# Designing a helical binder for an RrF2 family regulator

A single tryptophan sits amid the helices of our site, its broad ring offering both a nonpolar face and a hydrogen-bond donor. It belongs to the target, a bacterial transcriptional regulator of the RrF2 family. The binder is a 72-residue miniprotein with two helices joined by a loop. All structures here are predicted, and each outcome is computed from their interfaces rather than measured.

Target sequence: MRLSTRGRYGMRVLLELALNYGKGPISVKEISKKQGLSKGYVEHIIVALQKAGIVKTIRGKEGGCSLAREPAKISVAEALNVLEGPLSPVECIEDIRLCRRVKVCAVRDVWVGLKTTIENFLRSITLADLVKIHREKIGSEQILMYYI

Starting binder: SSLRELIEEFLSAAANLLKANNYFRAAKKGSDSSKDAIEALDNFFDAWNELWDLMKALQRLDEEELREESSG

Computed backbone of the complex, before any changes:
């Protein structure tokens, strides 16, 4: 399936909560301001994450939102499943029946291999890993050379 | 678009998805990285969606050609 703006913005909200983990709750207003998202949209995301047990809310004037579990115990795969539902259903991949063209059959095989690799990788990445990546900045030239 | 163009676009999109995956893997191990987490996620989402759209386009082209052959 296509990944939507709900997934993109949901991951931004979760990153903000993970960055603030252990520093007390953060308000929807502050998340909205830091991420450039409307308060109403942030609230909708928080409700979904709270129902899934990823986020908790704390009432009162010192209240707000926080992760319900350690960032290291929340995978990106779990978060995306809550936000988008199951990624890349097997039946969508199996609908590609290109038996008459060898090059297109090879493309389907590449896609299946990539899907498996990506799913395993997303299960291995946590919100703590995203915090680490966010805090670490390096020159872009080394990454470009690595991928070229 | 032609079948050749779709395959070329697919290979380009697959390369971009591999770049996004390699960035996360390298950053997780403490290797050098030029992107923050938000940019890495956005690039991953874009690459995934492009690849998905290309697979759907290939599926449609194959189905259209099968119907054209059946209607002779």
């Amino acid at each position: 399936m296509r990944l939507s703006t709900r997934g993109r913005y949901g991951m931004r909200v979760l990153l903000e909560l993970a960055l603030n983990y252990g520093k007390g709750p953060i308000s929807v207003k502050e998340i909205s301001k830091k991420q450039g998202l409307s308060k109403g949209y942030v609230e909708h995301i928080i409700v979904a994450l709270q129902k899934a047990g990823i986020v908790k809310t704390i009432r009162g004037k010192e209240g707000g939102c926080s992760l319900a579990r350690e960032p290291a115990k929340i995978s990106v795969a779990e978060a995306l499943n809550v936000l988008e539902g199951p990624l890349s259903p097997v039946e969508c991949i199996e609908d590609i029946r290109l038996c008459r063209r060898v090059k297109v059959c090879a493309v389907r095989d590449v896609w299946v291999g990539l899907k498996t690799t990506i799913e395993n990788f997303l299960r291995s990445i946590t919100l703590a890993d995203l915090v680490k990546i966010h805090r670490e900045k390096i020159g872009s030239e080394q990454i470009l050379m690595y991928y070229i | 678009s032609s079948l050749r163009e779709l395959i070329e676009e697919f290979l380009s999109a697959a390369a971009n998805l591999l770049k996004a995956n390699n960035y996360f893997r390298a950053a997780k191990k403490g290797s050098d990285s030029s992107k923050d987490a938000i940019e890495a996620l956005d690039n991953f989402f874009d690459a995934w969606n492009e690849l998905w759209d290309l697979m759907k386009a290939l599926q449609r082209l194959d189905e259209e050609e099968l119907r054209e052959e059946s209607s002779g």

Every swap is made in the binder, and each variant is compared with the running best, initially the starting design.

## 1. F24L

With F24L, the modelled interaction is about as strong as before. In the first helix, binder Phe24 rests on target Phe121, Ile125, Leu130 and Ile133. The smaller leucine reaches only Phe121 and Ile125, so full coverage of this nonpolar patch seems dispensable. The starting design stays.

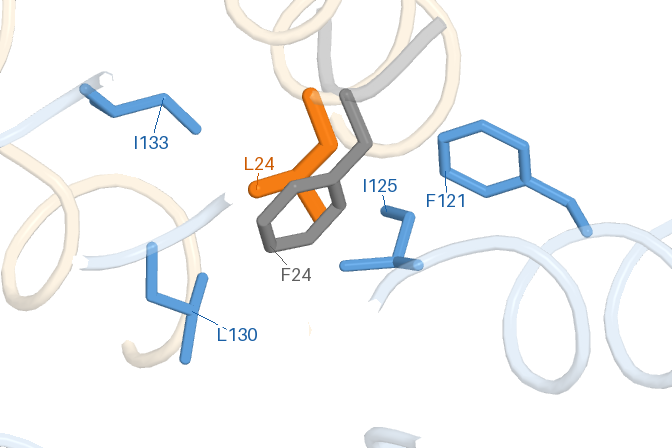
F24L beside target Phe121, Ile125, Leu130 and Ile133, with the old side chain gray, the new one orange and target residues blue. Each close-up shows one of several predicted models, with close polar atoms joined by dashes; the text goes by what most predictions agree on, which may be fewer bonds.

## 2. F10M and N49V

F10M with N49V comes out far behind in the prediction, with no reliable placement of the binder. Binder Phe10 had covered target Val107, Val110 and Trp111, while binder Asn49 hydrogen-bonded to the backbone of target Leu3. Methionine lacks the flat ring and valine lacks the amide, so either loss could matter. Neither swap is kept.

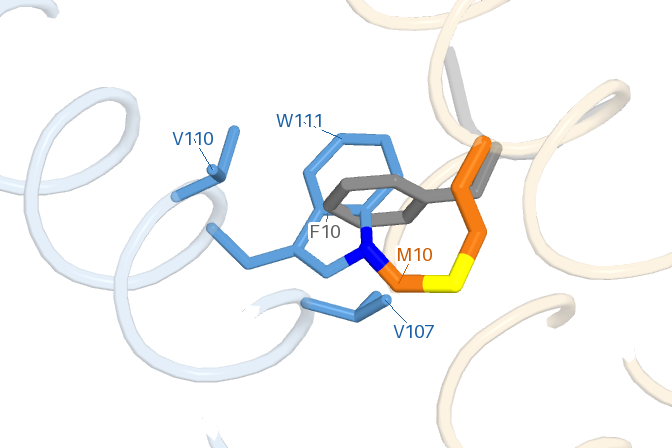
F10M with target Val107, Val110 and Trp111.

## 3. W52E and E63R

W52E and E63R together make the modelled interaction stronger. In the second helix, binder Trp52 lay against target Met1, Arg2 and Trp111. Glutamate keeps these neighbors, adding hydrogen bonds to target Trp111 and the Met1 backbone and a salt bridge to target Lys115. Binder position 63 has no stable contact before or after. The new bonds may help, though the pairing prevents assigning credit. This becomes the running best.

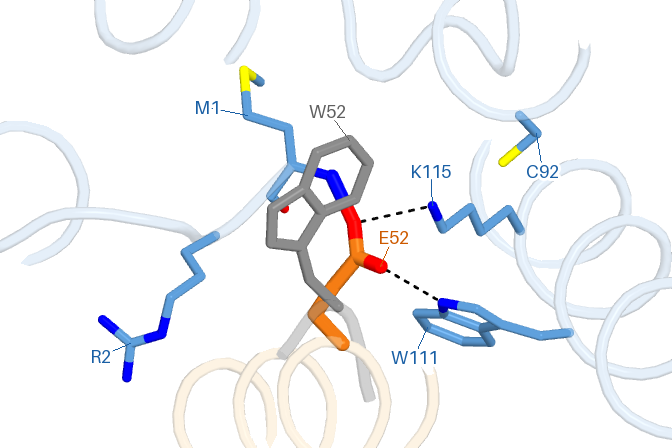
W52E with target Met1, Arg2, Cys92, Trp111 and Lys115.

## 4. N21K and S70E

The prediction hardly moves for N21K with S70E. Binder Asn21 touches target Phe121, and the longer lysine also reaches target Ile118. Binder position 70 makes no lasting contact either way. Elsewhere, binder Lys28 gains a salt bridge to target Asp129 while binder Glu52 loses its own to target Lys115, perhaps an even trade. Both swaps are dropped.

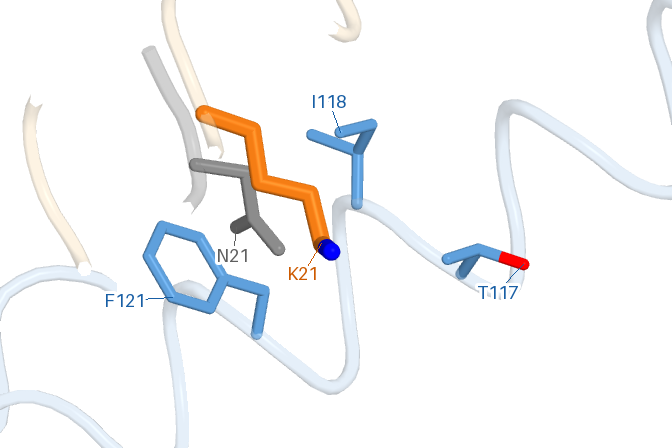
N21K with target Thr117, Ile118 and Phe121.

## 5. L58H and L66M

Combining L58H and L66M makes the modelled interaction much weaker, and the binder's position becomes uncertain. Binder Leu58 had packed against target Val107, and binder Leu66 against target Arg100. A polar histidine may be a poor neighbor for valine, but this variant cannot separate the two swaps. The running best stands.

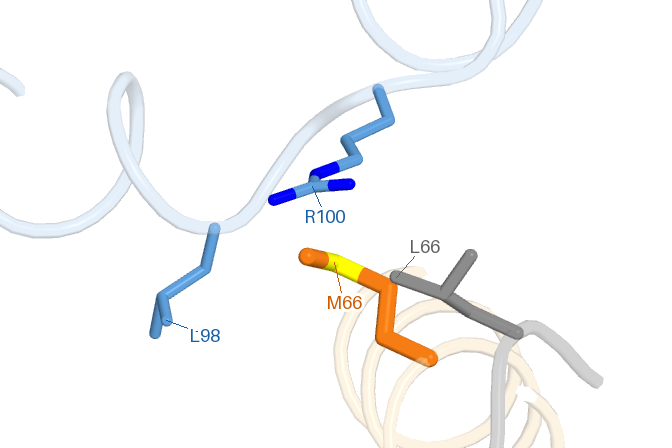
L66M near target Leu98 and Arg100, with the variant laid onto the earlier design's pose.

## 6. F45M and L58Y

F45M plus L58Y comes out behind, without a trustworthy predicted arrangement. Binder Phe45 normally nestles among target Leu3, Gly7, Arg8 and Leu80, where glycine's lack of a side chain plausibly leaves room for a ring. Methionine may fill that space less well, or tyrosine may crowd target Val107. The pair is discarded.

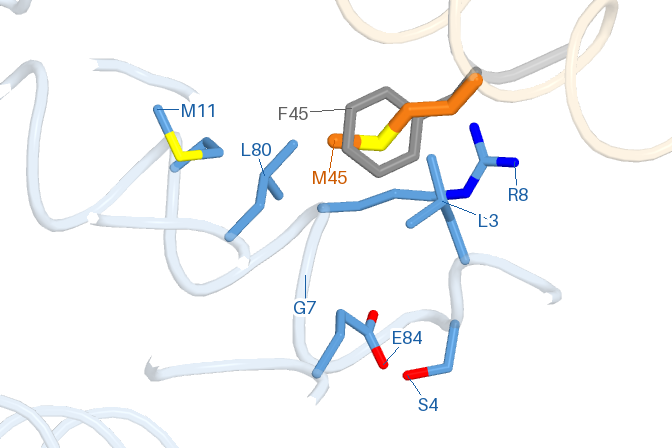
F45M with target Leu3, Ser4, Gly7, Arg8, Met11, Leu80 and Glu84.

## 7. N21K

On its own, N21K leaves the modelled interaction essentially level. The binder's lysine keeps target Phe121 and adds target Thr117, while binder Asp42 loses a salt bridge to target Arg12. As in variant 4, a longer, charged side chain here brings no net benefit, and it is not retained.

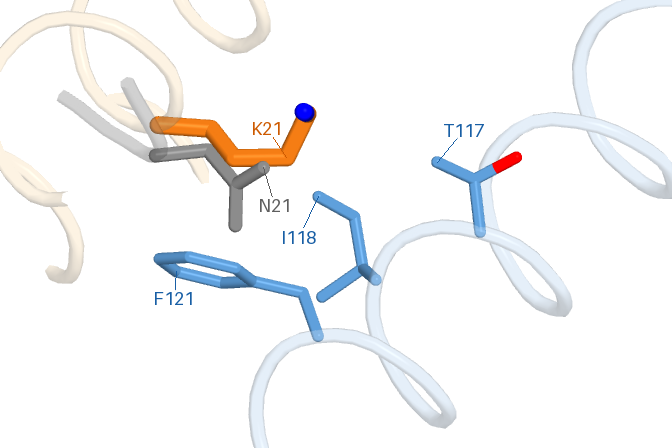
N21K with target Thr117, Ile118 and Phe121.

## 8. F45M and W48L

F45M and W48L fall far behind in the prediction, which cannot settle on a pose. Binder Trp48 had hydrogen-bonded to the backbone of target Met1 and packed against target Leu3, Leu87, Trp111, Lys115 and Ile118. Leucine can neither make that bond nor span that surface. Removing neighboring rings probably hollows out the interface, although their separate roles remain unresolved. Both aromatics stay.

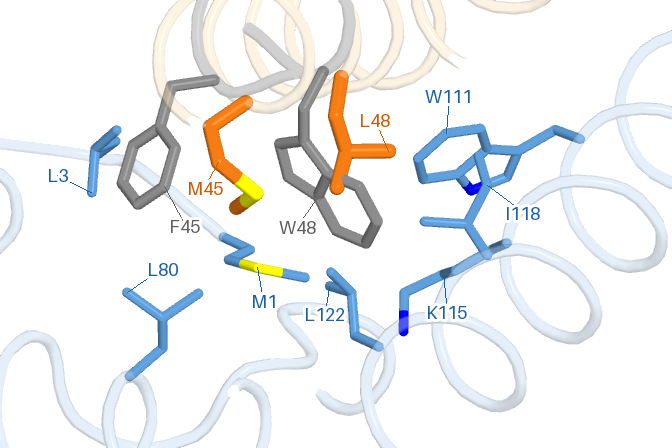
F45M and W48L with target Met1, Leu3, Leu80, Trp111, Lys115, Ile118 and Leu122.

## 9. K28V

The modelled interaction gets weaker with K28V. Near the end of the first helix, binder Lys28 hydrogen-bonds to target Ser124, including its backbone. Valine gives up those bonds and leans on target Ile125, Asp129 and Ile133 instead. In this design, the added packing apparently fails to repay the loss, so lysine remains.

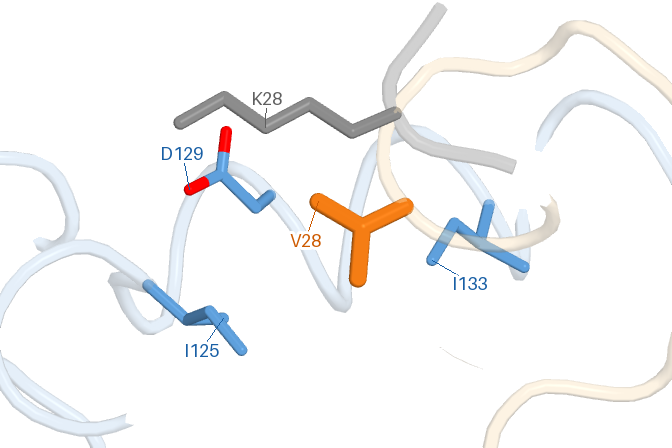
K28V with target Ile125, Asp129 and Ile133, the old binder laid onto the new pose.

## 10. N21I and E52I

N21I with E52I comes out ahead in the prediction. Binder Ile21 meets target Phe121 as asparagine did, but with a wholly nonpolar side chain. Binder Ile52 packs on target Met1 and Trp111, surrendering glutamate's hydrogen bonds and salt bridge, which were evidently not essential. Binder Lys28 also gains a salt bridge to target Asp129. Better nonpolar matching is a plausible explanation, though neither swap is isolated. Both enter the running best.

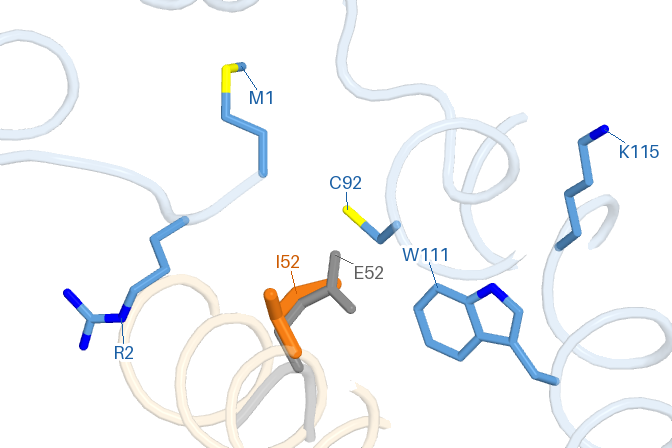
E52I with target Met1, Arg2, Cys92, Trp111 and Lys115.

## 11. S70E

S70E makes no appreciable difference to the prediction. Near the binder's C-terminus, neither serine nor glutamate holds a contact with the target, so the new charge seems to have no partner. Serine is kept.

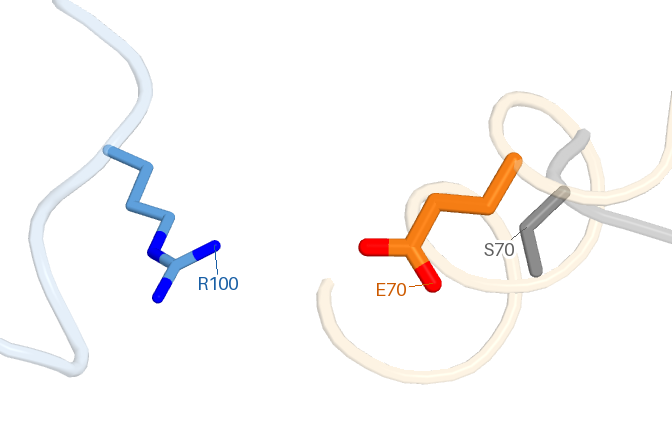
S70E with target Arg100.

## 12. K28V and D62V

Together, K28V and D62V finish about even in the prediction. Binder Val28 loses lysine's bonds to target Ser124 and Asp129, but packs on Asp129 and Ile133 and keeps a backbone hydrogen bond to target Lys132. Binder Val62 loses aspartate's salt bridge to target Arg101 and only grazes target Val104.

The contacts do not explain why K28V cost something earlier while this pair does not, and the surrounding design has also changed. Neither swap is adopted.

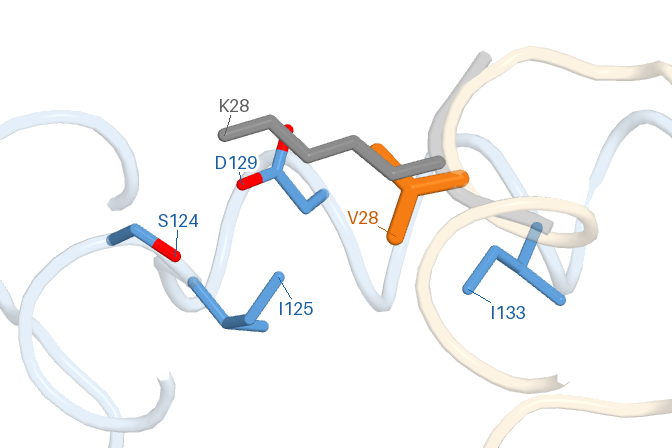
K28V with target Ser124, Ile125, Asp129 and Ile133.

## 13. R67D

After R67D, the modelled interaction holds steady. Binder position 67, late in the second helix, has no persistent target contact with either side chain, which probably explains why reversing its charge matters so little. The running best is unchanged.

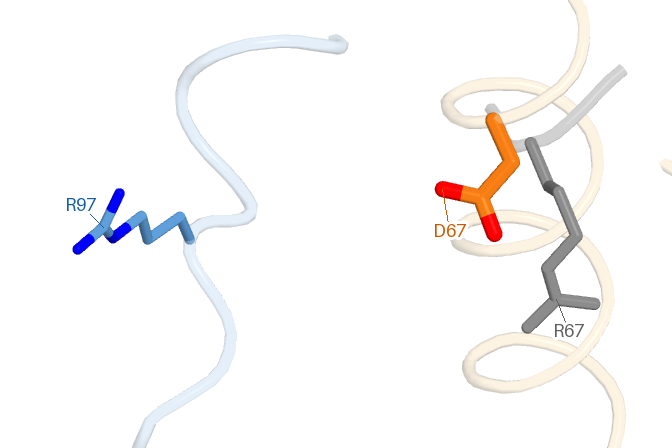
R67D with target Arg97.

## 14. S33T

S33T strengthens the modelled interaction. In the binder's loop, threonine touches target Glu136 just as serine did. Nearby, binder Asp36 gains a hydrogen bond to target His134, and binder Ala37 now packs against that histidine, although a little packing is lost elsewhere. Threonine's branched side chain may steady the loop in a shape that suits these contacts. The swap joins the running best.

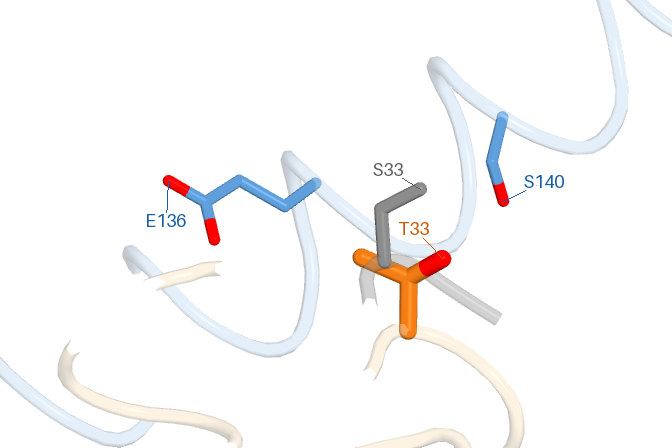
S33T with target Glu136 and Ser140.

## 15. S34M

With S34M, the design slips behind in the prediction. Binder Ser34 takes part in a backbone hydrogen bond with target Lys137, whereas methionine merely brushes that lysine. Binder Thr33 also loses target Glu136, and binder Asp36 loses its bond to target His134. The larger side chain seems to unsettle the loop, and serine stays.

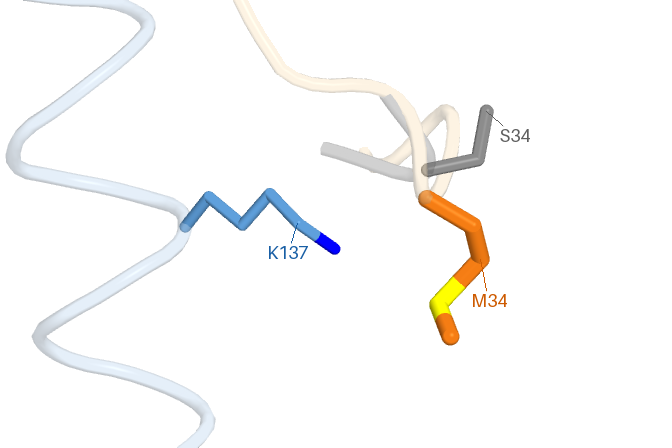
S34M with target Lys137.

## 16. L66M

By itself, L66M leaves the predicted strength much the same, and is not kept. Binder Leu66 packs against target Arg100, while methionine makes only glancing contact. This tolerance points toward L58H as the trouble in variant 5, although that comparison used an earlier design.

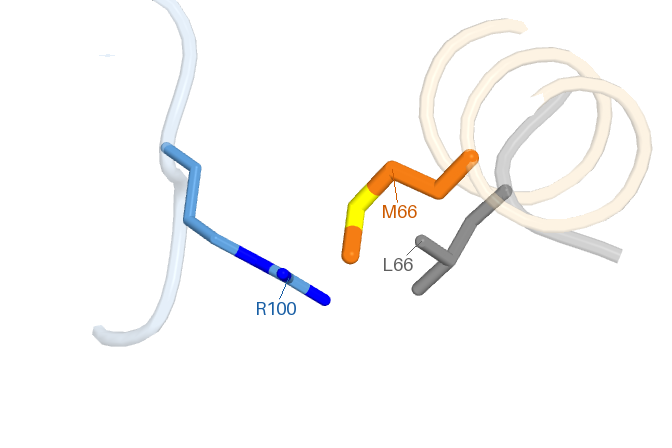
L66M with target Arg100.

## The resulting design

The overall best is variant 14, carrying N21I, S33T, W52I and E63R relative to the start. It comes out far ahead of the starting design, and its interface is predicted with confidence.

Final binder: SSLRELIEEFLSAAANLLKAINYFRAAKKGSDTSKDAIEALDNFFDAWNELIDLMKALQRLDREELREESSG

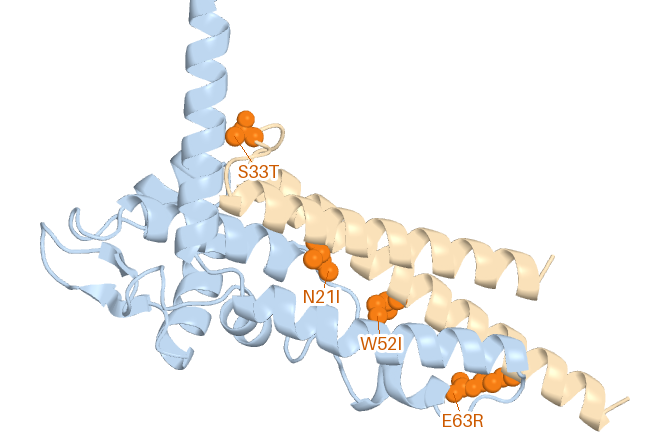
The whole final complex, with the target pale blue, the binder pale orange and side chains that differ from the start as orange spheres.

## What this target wants

The predictions favor a broad nonpolar core. Binder Phe10 and Trp48 flank target Trp111, binder Phe45 sits by target Gly7, and binder Leu58 covers target Val107. Every variant altering one of these fell behind, always as a double swap, so retaining them all is the cautious reading. Isoleucines at binder positions 21 and 52 are favored as a pair, while position 24 accepts phenylalanine or leucine.

Around that core, the models favor polar partners. Binder Asn49 bonds to the target backbone, and binder Lys28 reaches target Ser124 and Asp129, though its value depends on context. Binder Asp42 and Asp46 pair with target Arg8, and binder Asp53 with target Arg2, but these aspartates were never varied. In the binder's loop, the predictions prefer threonine at 33 and serine at 34, alongside the bond from binder Asp36 to target His134.

The predictions argue against shrinking the core aromatics, putting polar rings at binder position 58, or adding bulk at 34. They offer little reason to change the charges at binder positions 67 and 70.